# Designing a minibinder for a bacterial pyrophosphokinase

The target is 2-amino-4-hydroxy-6-hydroxymethyldihydropteridine pyrophosphokinase from Gammaproteobacteria.

Target sequence: MTEVVIGMGSNIDPERNVRAALDRLAQRFGTLDVSPIYTCPAVGFSGADFVNLVVAFNSDEPIESVQNGLREIEAAGGRNRAARDGSRTLDLDMLLFGDAVFDNGDIRVPRADILDYAFVLRPLADMWPDARHPTDGRTYRELWHAFDRPGQPLTEISLDY

Starting binder: MKLTPKELMEKYAKDFPRLVHFARKDLREDPDFDLEEYLDENLSTEVLIGMKYYAKNYLTEKEEIIKAIDKALKKQKKRGKNQ

Predicted complex (target, then binder):
């Protein structure tokens, strides 16, 4: 059993698309732990405001099999190439695979997003404030308190499902 | 007066996290994605200058992004586009 942690985001009908994604993840991987949910303002060409959260589950599957499952769920959400304009029905990213440090070009864990983006780090720190980043060594609470990247306001929200 | 790279970064800062996130994801997942071409065609010289400052100071794993920005800026300078 490995604890898998993923980032989830949407800025197209996010209440519906997040709910659908959580259902698909639970069907595919079993019991989920779900973080607080945040909205992030969009500006300029970025599209509508994003909704972001972190989800965790345990799996006996190899890392590549988990990644393929995430891609299938992302595709079922109607992923489209025009989303290079900043729009996503569903965006799923593997953040952590236990304590693994792994990079095969496609899969990269720990994902850089954890350190670079408030919309990943804040929900992660909410769930596991005392756990340590596998390579940085600081706790997620410490990382959040030190977070200094500009332009990343967050507001906690509730989704109605 | 012309804005410094830091001032341009601050002006556009809210755009950069999503822009970089999806650019890095597309580079890993889409073999047809050309980051330099995307940046050159869709972002102004001023935005690219600010984005470079952002990447240098605030991103991990930033080498491919900075390389693509530099190539896009070079193309824009050759065309005589506003900087």
């Amino acid at each position: 059993m490995t604890e898998v942690v993923i980032g989830m985001g949407s800025n197209i009908d996010p209440e519906r698309n997040v709910r659908a994604a959580l259902d698909r993840l639970a069907q595919r991987f079993g019991t989920l732990d779900v973080s607080p949910i945040y909205t992030c303002p969009a500006v300029g060409f970025s599209g509508a405001d994003f909704v972001n959260l972190v989800v965790a589950f345990n799996s006996d599957e190899p890392i590549e099999s988990v990644q393929n499952g995430l891609r299938e769920i992302e595709a079922a959400g109607g992923r489209n190439r025009a989303a290079r304009d900043g729009s996503r029905t569903l965006d799923l990213d593997m953040l952590l695979f236990g304590d693994a440090v792994f990079d095969n070009g496609d899969i990269r864990v720990p994902r850089a997003d954890i350190l670079d983006y408030a919309f990943v780090l804040r929900p992660l720190a909410d769930m596991w404030p005392d756990a340590r980043h596998p390579t940085d060594g600081r706790t997620y609470r410490e990382l959040w308190h030190a977070f200094d990247r500009p332009g990343q306001p967050l507001t906690e929200i509730s989704l109605d499902y | 007066m012309k804005l410094t790279p830091k001032e341009l970064m601050e002006k556009y800062a809210k755009d950069f996290p999503r822009l970089v996130h999806f650019a890095r994801k597309d580079l890993r997942e889409d073999p047809d994605f050309d980051l330099e071409e995307y940046l050159d065609e869709n972002l102004s010289t001023e935005v690219l200058i600010g984005m470079k400052y952002y990447a240098k100071n605030y991103l991990t794993e930033k080498e491919e992004i900075i390389k693509a920005i530099d190539k896009a800026l070079k193309k824009q300078k050759k065309r005589g586009k506003n900087q």

All structures and outcomes here are computed predictions, not laboratory measurements.

## Candidate 1

Q: What do Asp15Ile and Glu29Asp, in the binder's first helix, do together?

A: Predicted affinity falls, so the starting design remains the current lead. Ile15 still lies against target Val43 and Phe45 but loses the hydrogen bond to Ser46. The shorter Asp29 trades a salt bridge with target Arg79 for one with Arg71, and sits near the like-charged Asp106. Either change could be responsible.

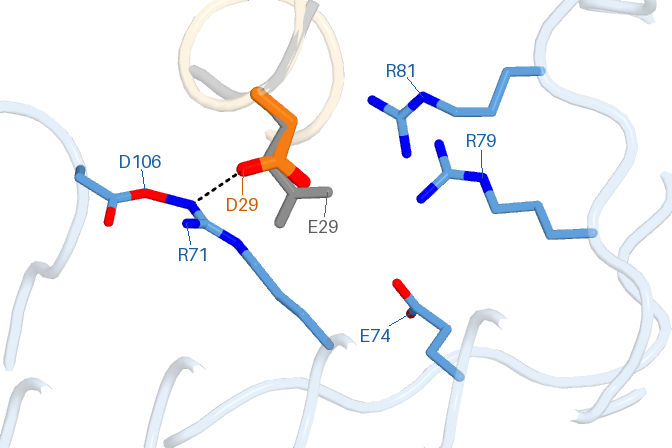
Glu29Asp near target Arg71, Arg79 and Asp106, with the old side chain gray, the new one orange and target residues blue. Only one of the repeated predictions is pictured each time, with dashes for its possible hydrogen bonds; the text counts only contacts that most of the models share.

## Candidate 2

Q: How does the first helix respond to Lys14Leu with Asp15Glu?

A: Predicted affinity rises, and this becomes the current lead. Leu14 meets the same target residues as lysine, Val43, Gly151 and Pro153, a nonpolar patch that plausibly suits an uncharged side chain. Glu15 keeps Val43 but leaves Phe45 and Ser46. This candidate alone cannot separate the changes.

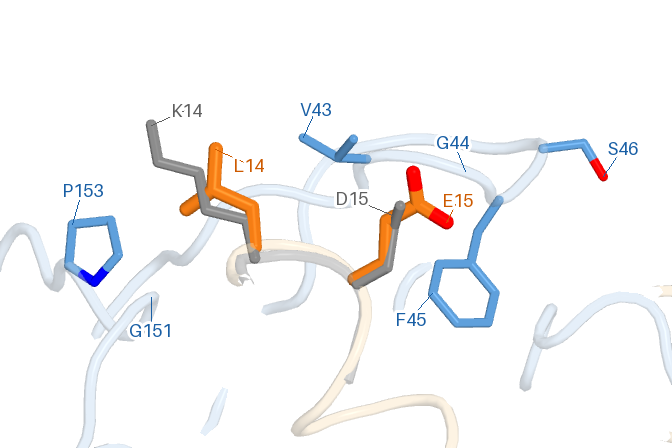
Lys14Leu and Asp15Glu with target Val43, Phe45, Ser46, Gly151 and Pro153.

## Candidate 3

Q: What follows from Asp26Phe, later in that helix?

A: The calculation disfavors it, and it is dropped. Asp26 forms a salt bridge with target Arg88, whereas the phenyl ring only grazes that residue. Losing the charge pair probably matters, although binder Arg24 also loses its bridge to target Asp113.

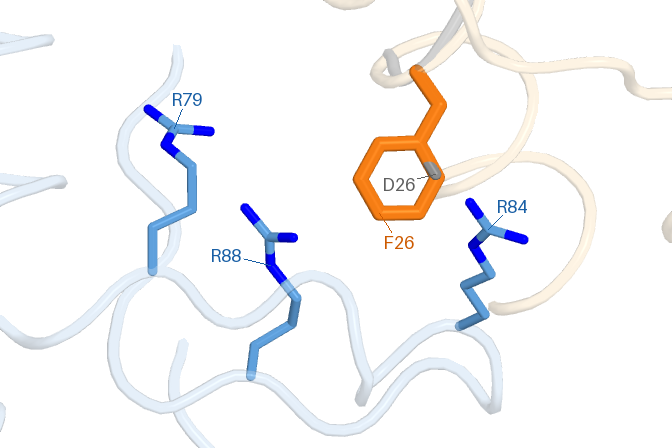
Asp26Phe with target Arg79, Arg84 and Arg88.

## Candidate 4

Q: What happens when Glu29Gln removes a charge from the first helix?

A: Predicted affinity holds steady, so Glu29 stays. Glutamate pairs with target Arg79 but also sits near the acidic Glu74 and Asp93. Glutamine only brushes target Gln67, Arg71 and Asp106. The lost attraction and the relieved repulsion may cancel.

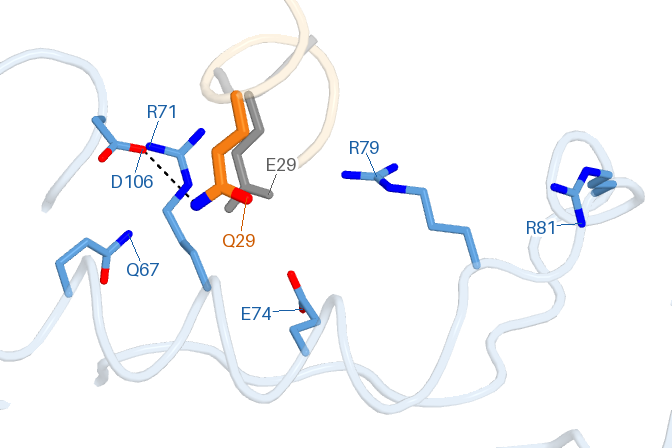
Glu29Gln with target Gln67, Arg71, Glu74, Arg79 and Asp106.

## Candidate 5

Q: With Leu14 in place, what does the reversal Glu15Asp do?

A: The calculation sees little difference, and Glu15 stays. Asp15 exchanges contact with target Val43 for Gly44 and Phe45, hydrogen bonding to the Gly44 backbone. Since either acid serves, Lys14Leu probably accounts for the predicted gain in candidate 2.

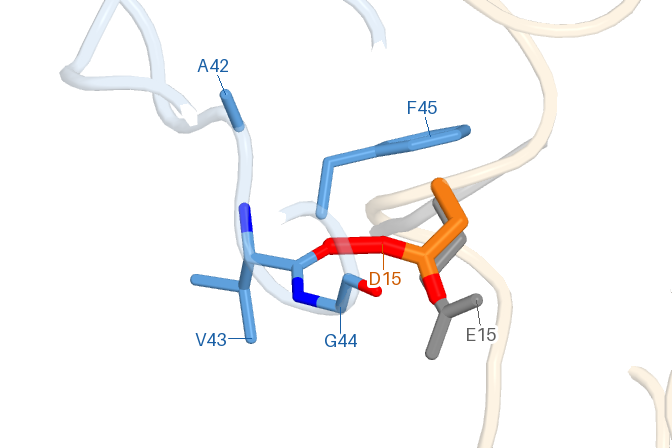
Glu15Asp with target Val43, Gly44 and Phe45.

## Candidate 6

Q: How does Ala13Asp fare in the first helix?

A: It is expected to reduce affinity and is set aside. Alanine rests on target Pro150, while aspartate contacts Gly151 instead. A charge is probably costly to shield from water here, with no basic partner to compensate.

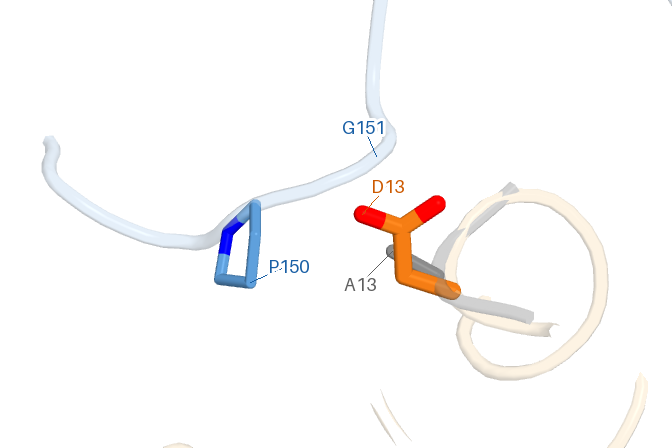
Ala13Asp with target Pro150 and Gly151.

## Candidate 7

Q: What about a hydrophobic side chain at position 15, through Glu15Leu?

A: Predicted affinity is about the same, and the current lead stands. Glutamate lies against target Val43, while leucine only skims Val43 and Gly44. With aspartate also tolerated, this position seems to contribute little.

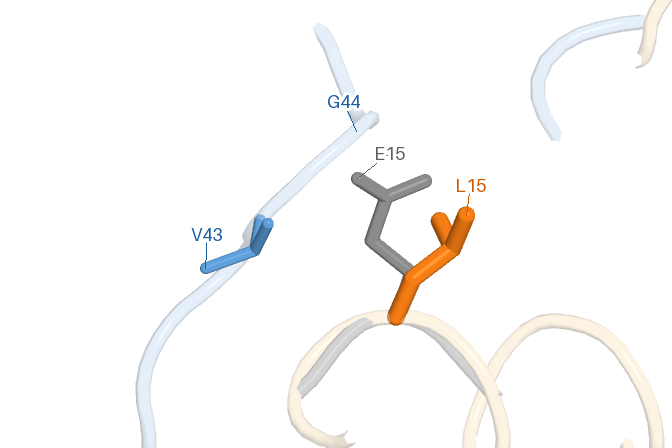
Glu15Leu with target Val43 and Gly44.

## Candidate 8

Q: What comes of pairing Arg24Gly in the first helix with Leu59His in the loop after the third?

A: The pair brings a predicted loss and is discarded. Glycine gives up arginine's salt bridges to target Asp113 and Asp116 and its hydrogen bond to Tyr117, and may loosen the helix. His59 hydrogen bonds to target Asp116 and Tyr117, where leucine simply leans on Asp116. The missing arginine is a plausible cause, but is not tested alone.

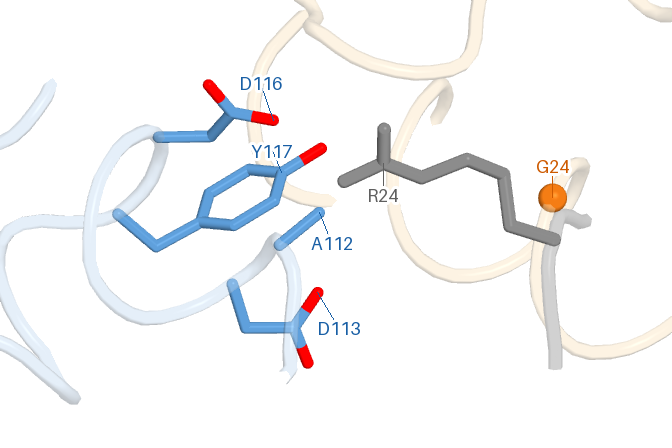
Arg24Gly with target Asp113, Asp116 and Tyr117.

## Candidate 9

Q: What is the effect of Tyr58Pro in the third helix?

A: Predicted affinity falls sharply, so Tyr58 stays. The backbone hydrogen bond to target Arg149 survives, but the ring's packing against Arg149 and Pro150 disappears. Proline may also distort the helix, and nearby binder Thr60 loses its packing against target Asp116.

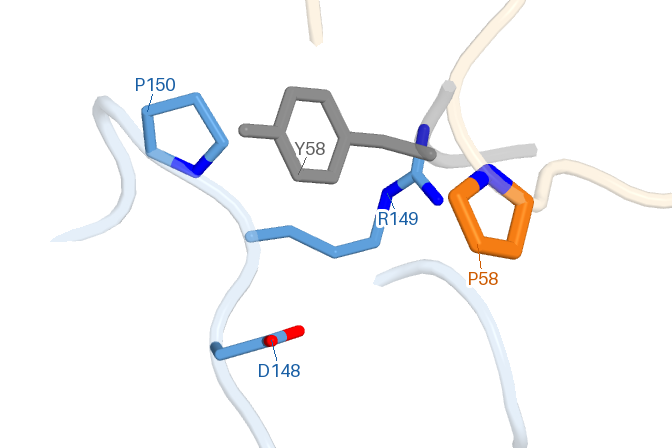
Tyr58Pro with target Asp148, Arg149 and Pro150.

## Candidate 10

Q: How does His21Tyr, in the first helix, compare?

A: The calculation favors it, making it the current lead. Histidine hydrogen bonds to target Asp91, Asp93 and Asp113. Tyrosine retains only the Asp93 bond among these, but packs against those aspartates while keeping contact with Tyr117 and Phe119. The longer ring probably fills the site better while still offering a polar tip.

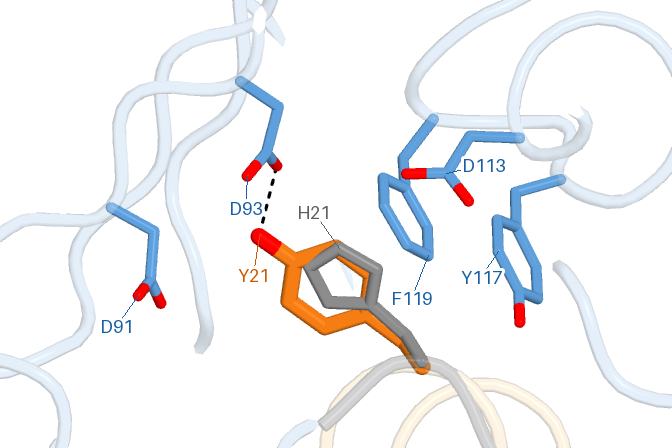
His21Tyr with target Asp91, Asp93, Asp113, Tyr117 and Phe119.

## Candidate 11

Q: And a larger ring at the same position, Tyr21Trp?

A: Predicted affinity decreases, and Tyr21 is retained. Tryptophan reaches target Arg88 and hydrogen bonds to Asp113, but loses Asp93. Binder Arg24 and Leu59 also lose their contacts with target Tyr117. The site appears to select for shape and polar placement more than bulk.

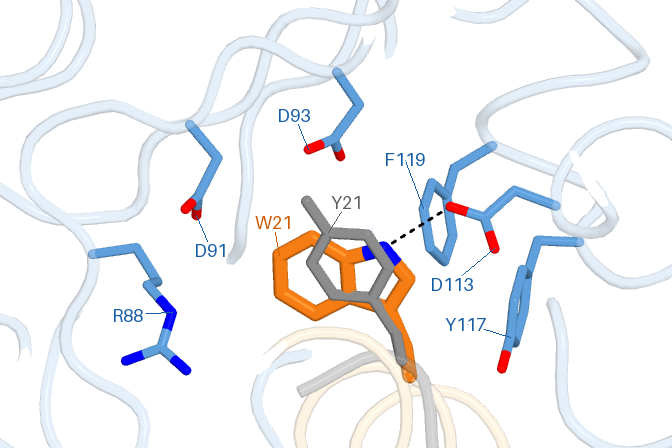
Tyr21Trp with target Arg88, Asp91, Asp93, Asp113, Tyr117 and Phe119.

## Candidate 12

Q: What do Leu59Tyr and Thr60Arg do in the loop after the third helix?

A: The result is a large predicted loss, and neither is kept. Tyr59 contacts target Asp116 and Tyr117, as leucine does. Arg60 hardly reaches Asp116, despite the opposite charge, and loses threonine's side-chain and backbone hydrogen bonds to it. That points toward position 60, without clearing Tyr59.

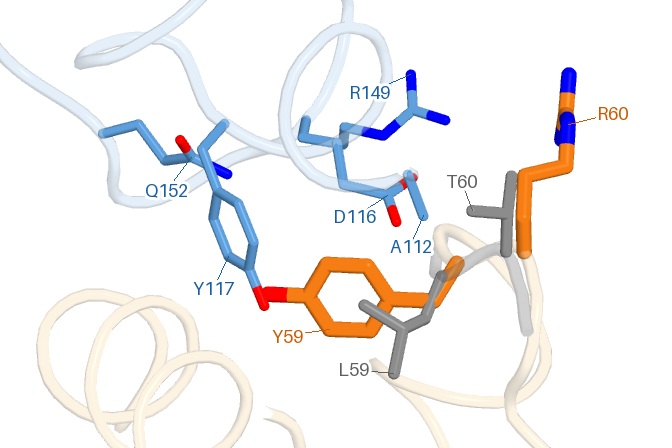
Leu59Tyr and Thr60Arg with target Ala112, Asp116 and Tyr117.

## Candidate 13

Q: What does Lys25Tyr do to the first helix's interface?

A: It is strongly disfavored by the calculation, so Lys25 remains. Lysine forms salt bridges with target Glu74, Asp91 and Asp93. Tyrosine instead meets target Arg111 and hydrogen bonds to Asp113, while binder Tyr21 loses its packing against Asp91 and Asp93. The acidic cluster seems to need a positive charge.

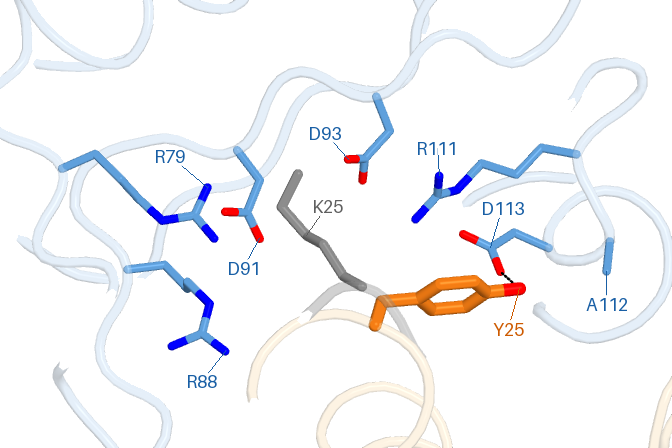
Lys25Tyr with target Asp91, Asp93, Arg111 and Asp113.

## Candidate 14

Q: How do Phe22Asp and Glu29Tyr fare together in that helix?

A: Predicted affinity drops steeply, and the current lead is unchanged. Asp22 gains a salt bridge to target Arg88 but forfeits phenylalanine's packing against Phe45, Phe50 and Gly86. Tyr29 finds no lasting partner, losing glutamate's bridges to target Arg79 and Arg81. Glutamine's earlier tolerance at 29 makes the lost Phe22 ring the likelier cause, though this is unproven.

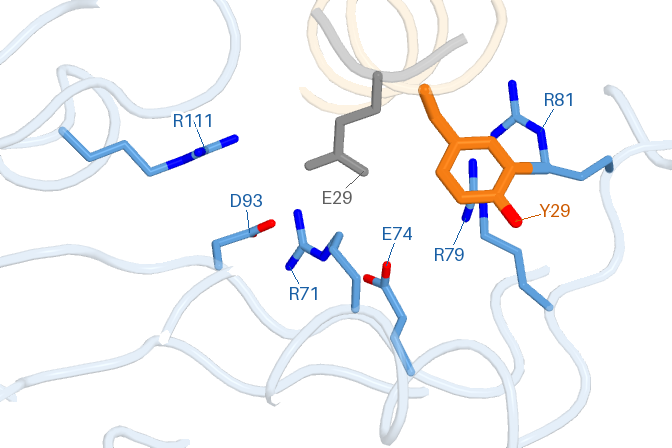
Glu29Tyr with target Glu74, Arg79, Arg81 and Asp93.

## Candidate 15

Q: What is the outcome of Tyr54Ile in the third helix?

A: It is expected to reduce affinity greatly and is not kept. Isoleucine still touches target Pro150 but cannot make tyrosine's hydrogen bond to Gln152. Nonpolar contact alone seems insufficient here.

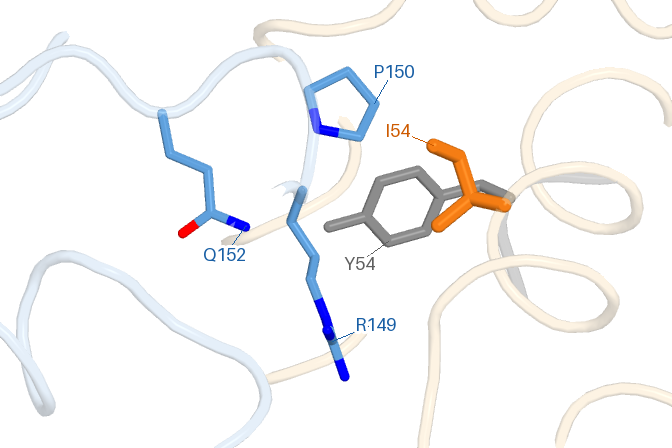
Tyr54Ile with target Arg149, Pro150 and Gln152.

## Candidate 16

Q: What does Val20Leu do in the first helix?

A: Predicted affinity increases, and this becomes the current lead. Its own contacts do not explain why: valine packs against target Tyr117, while leucine only grazes it. The effect may be indirect, since binder Pro17 regains contact with Tyr117 and binder Tyr54 bonds to the backbone of target Pro150. Both shifts also occur in disfavored candidates, however.

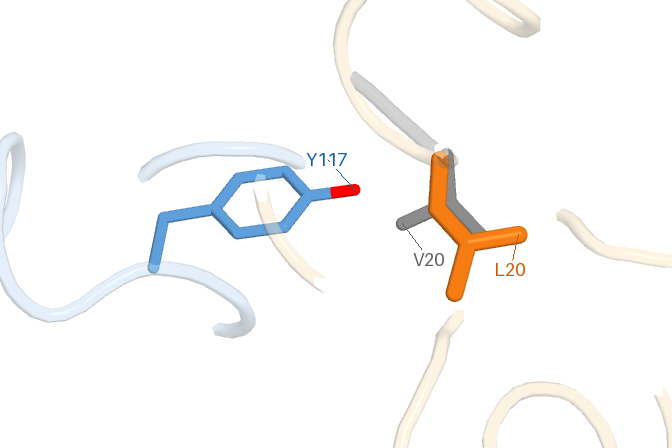
Val20Leu with target Tyr117.

## Candidate 17

Q: What results from Arg18Gly with Tyr21Asn, both in the first helix?

A: Predicted affinity decreases markedly, and both are dropped. Glycine loses arginine's packing against target Phe45, Phe50 and Phe119 and its hydrogen bond to Asn52. Asn21 hydrogen bonds to target Asp113 and keeps Tyr117, but leaves Asp91, Asp93 and Phe119. Both changes strip away contact surface, so their shares are unknown.

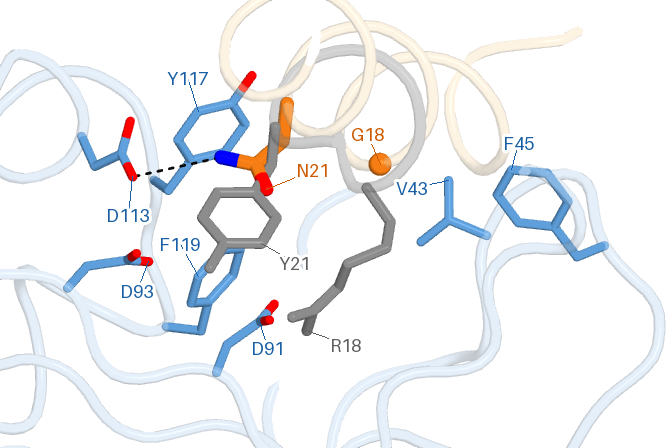
Arg18Gly and Tyr21Asn with target Val43, Phe45, Asp91, Asp93, Asp113, Tyr117 and Phe119.

## The best design and what the target wants

Candidate 16 is the overall best, carrying Lys14Leu, Asp15Glu, Val20Leu and His21Tyr. The calculation favors it strongly over the start and models its interface confidently.

Final binder: MKLTPKELMEKYALEFPRLLYFARKDLREDPDFDLEEYLDENLSTEVLIGMKYYAKNYLTEKEEIIKAIDKALKKQKKRGKNQ

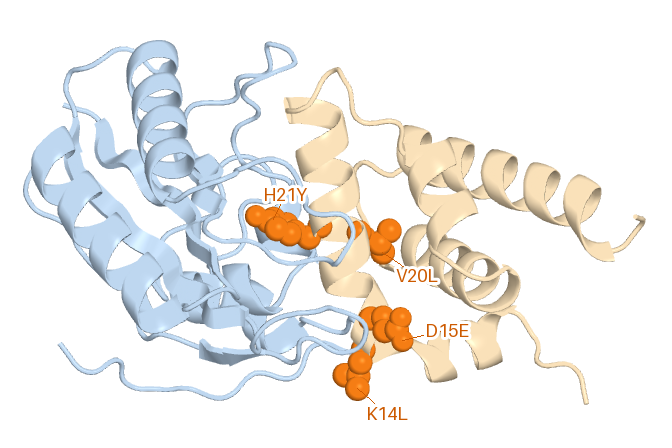
The final complex, with the target pale blue, the binder pale orange and side chains that differ from the start as orange spheres.

Along the first helix, the predictions favor leucine at 14 against the target's nonpolar Val43 and Pro153, and tyrosine at 21 between its aspartates and aromatic rings. They favor lysine at 25 for the target's Glu74, Asp91 and Asp93 cluster, and aspartate at 26 for its Arg88. Leucine is preferred to valine at 20, for unclear reasons.

In the third helix, the predictions favor tyrosines at 54 and 58, gripping the target loop from Arg149 to Gln152. Binder Arg18 and Phe22 on the target's phenylalanines, and Arg24 and Thr60 at its Asp116, also look worth keeping, though each is replaced only alongside another change.

Position 15 tolerates aspartate, glutamate or leucine, and position 29 tolerates glutamine. The predictions argue against an acid at 13, tryptophan at 21, isoleucine at 54, proline at 58, and trading the charges at 25 or 26 for aromatic rings.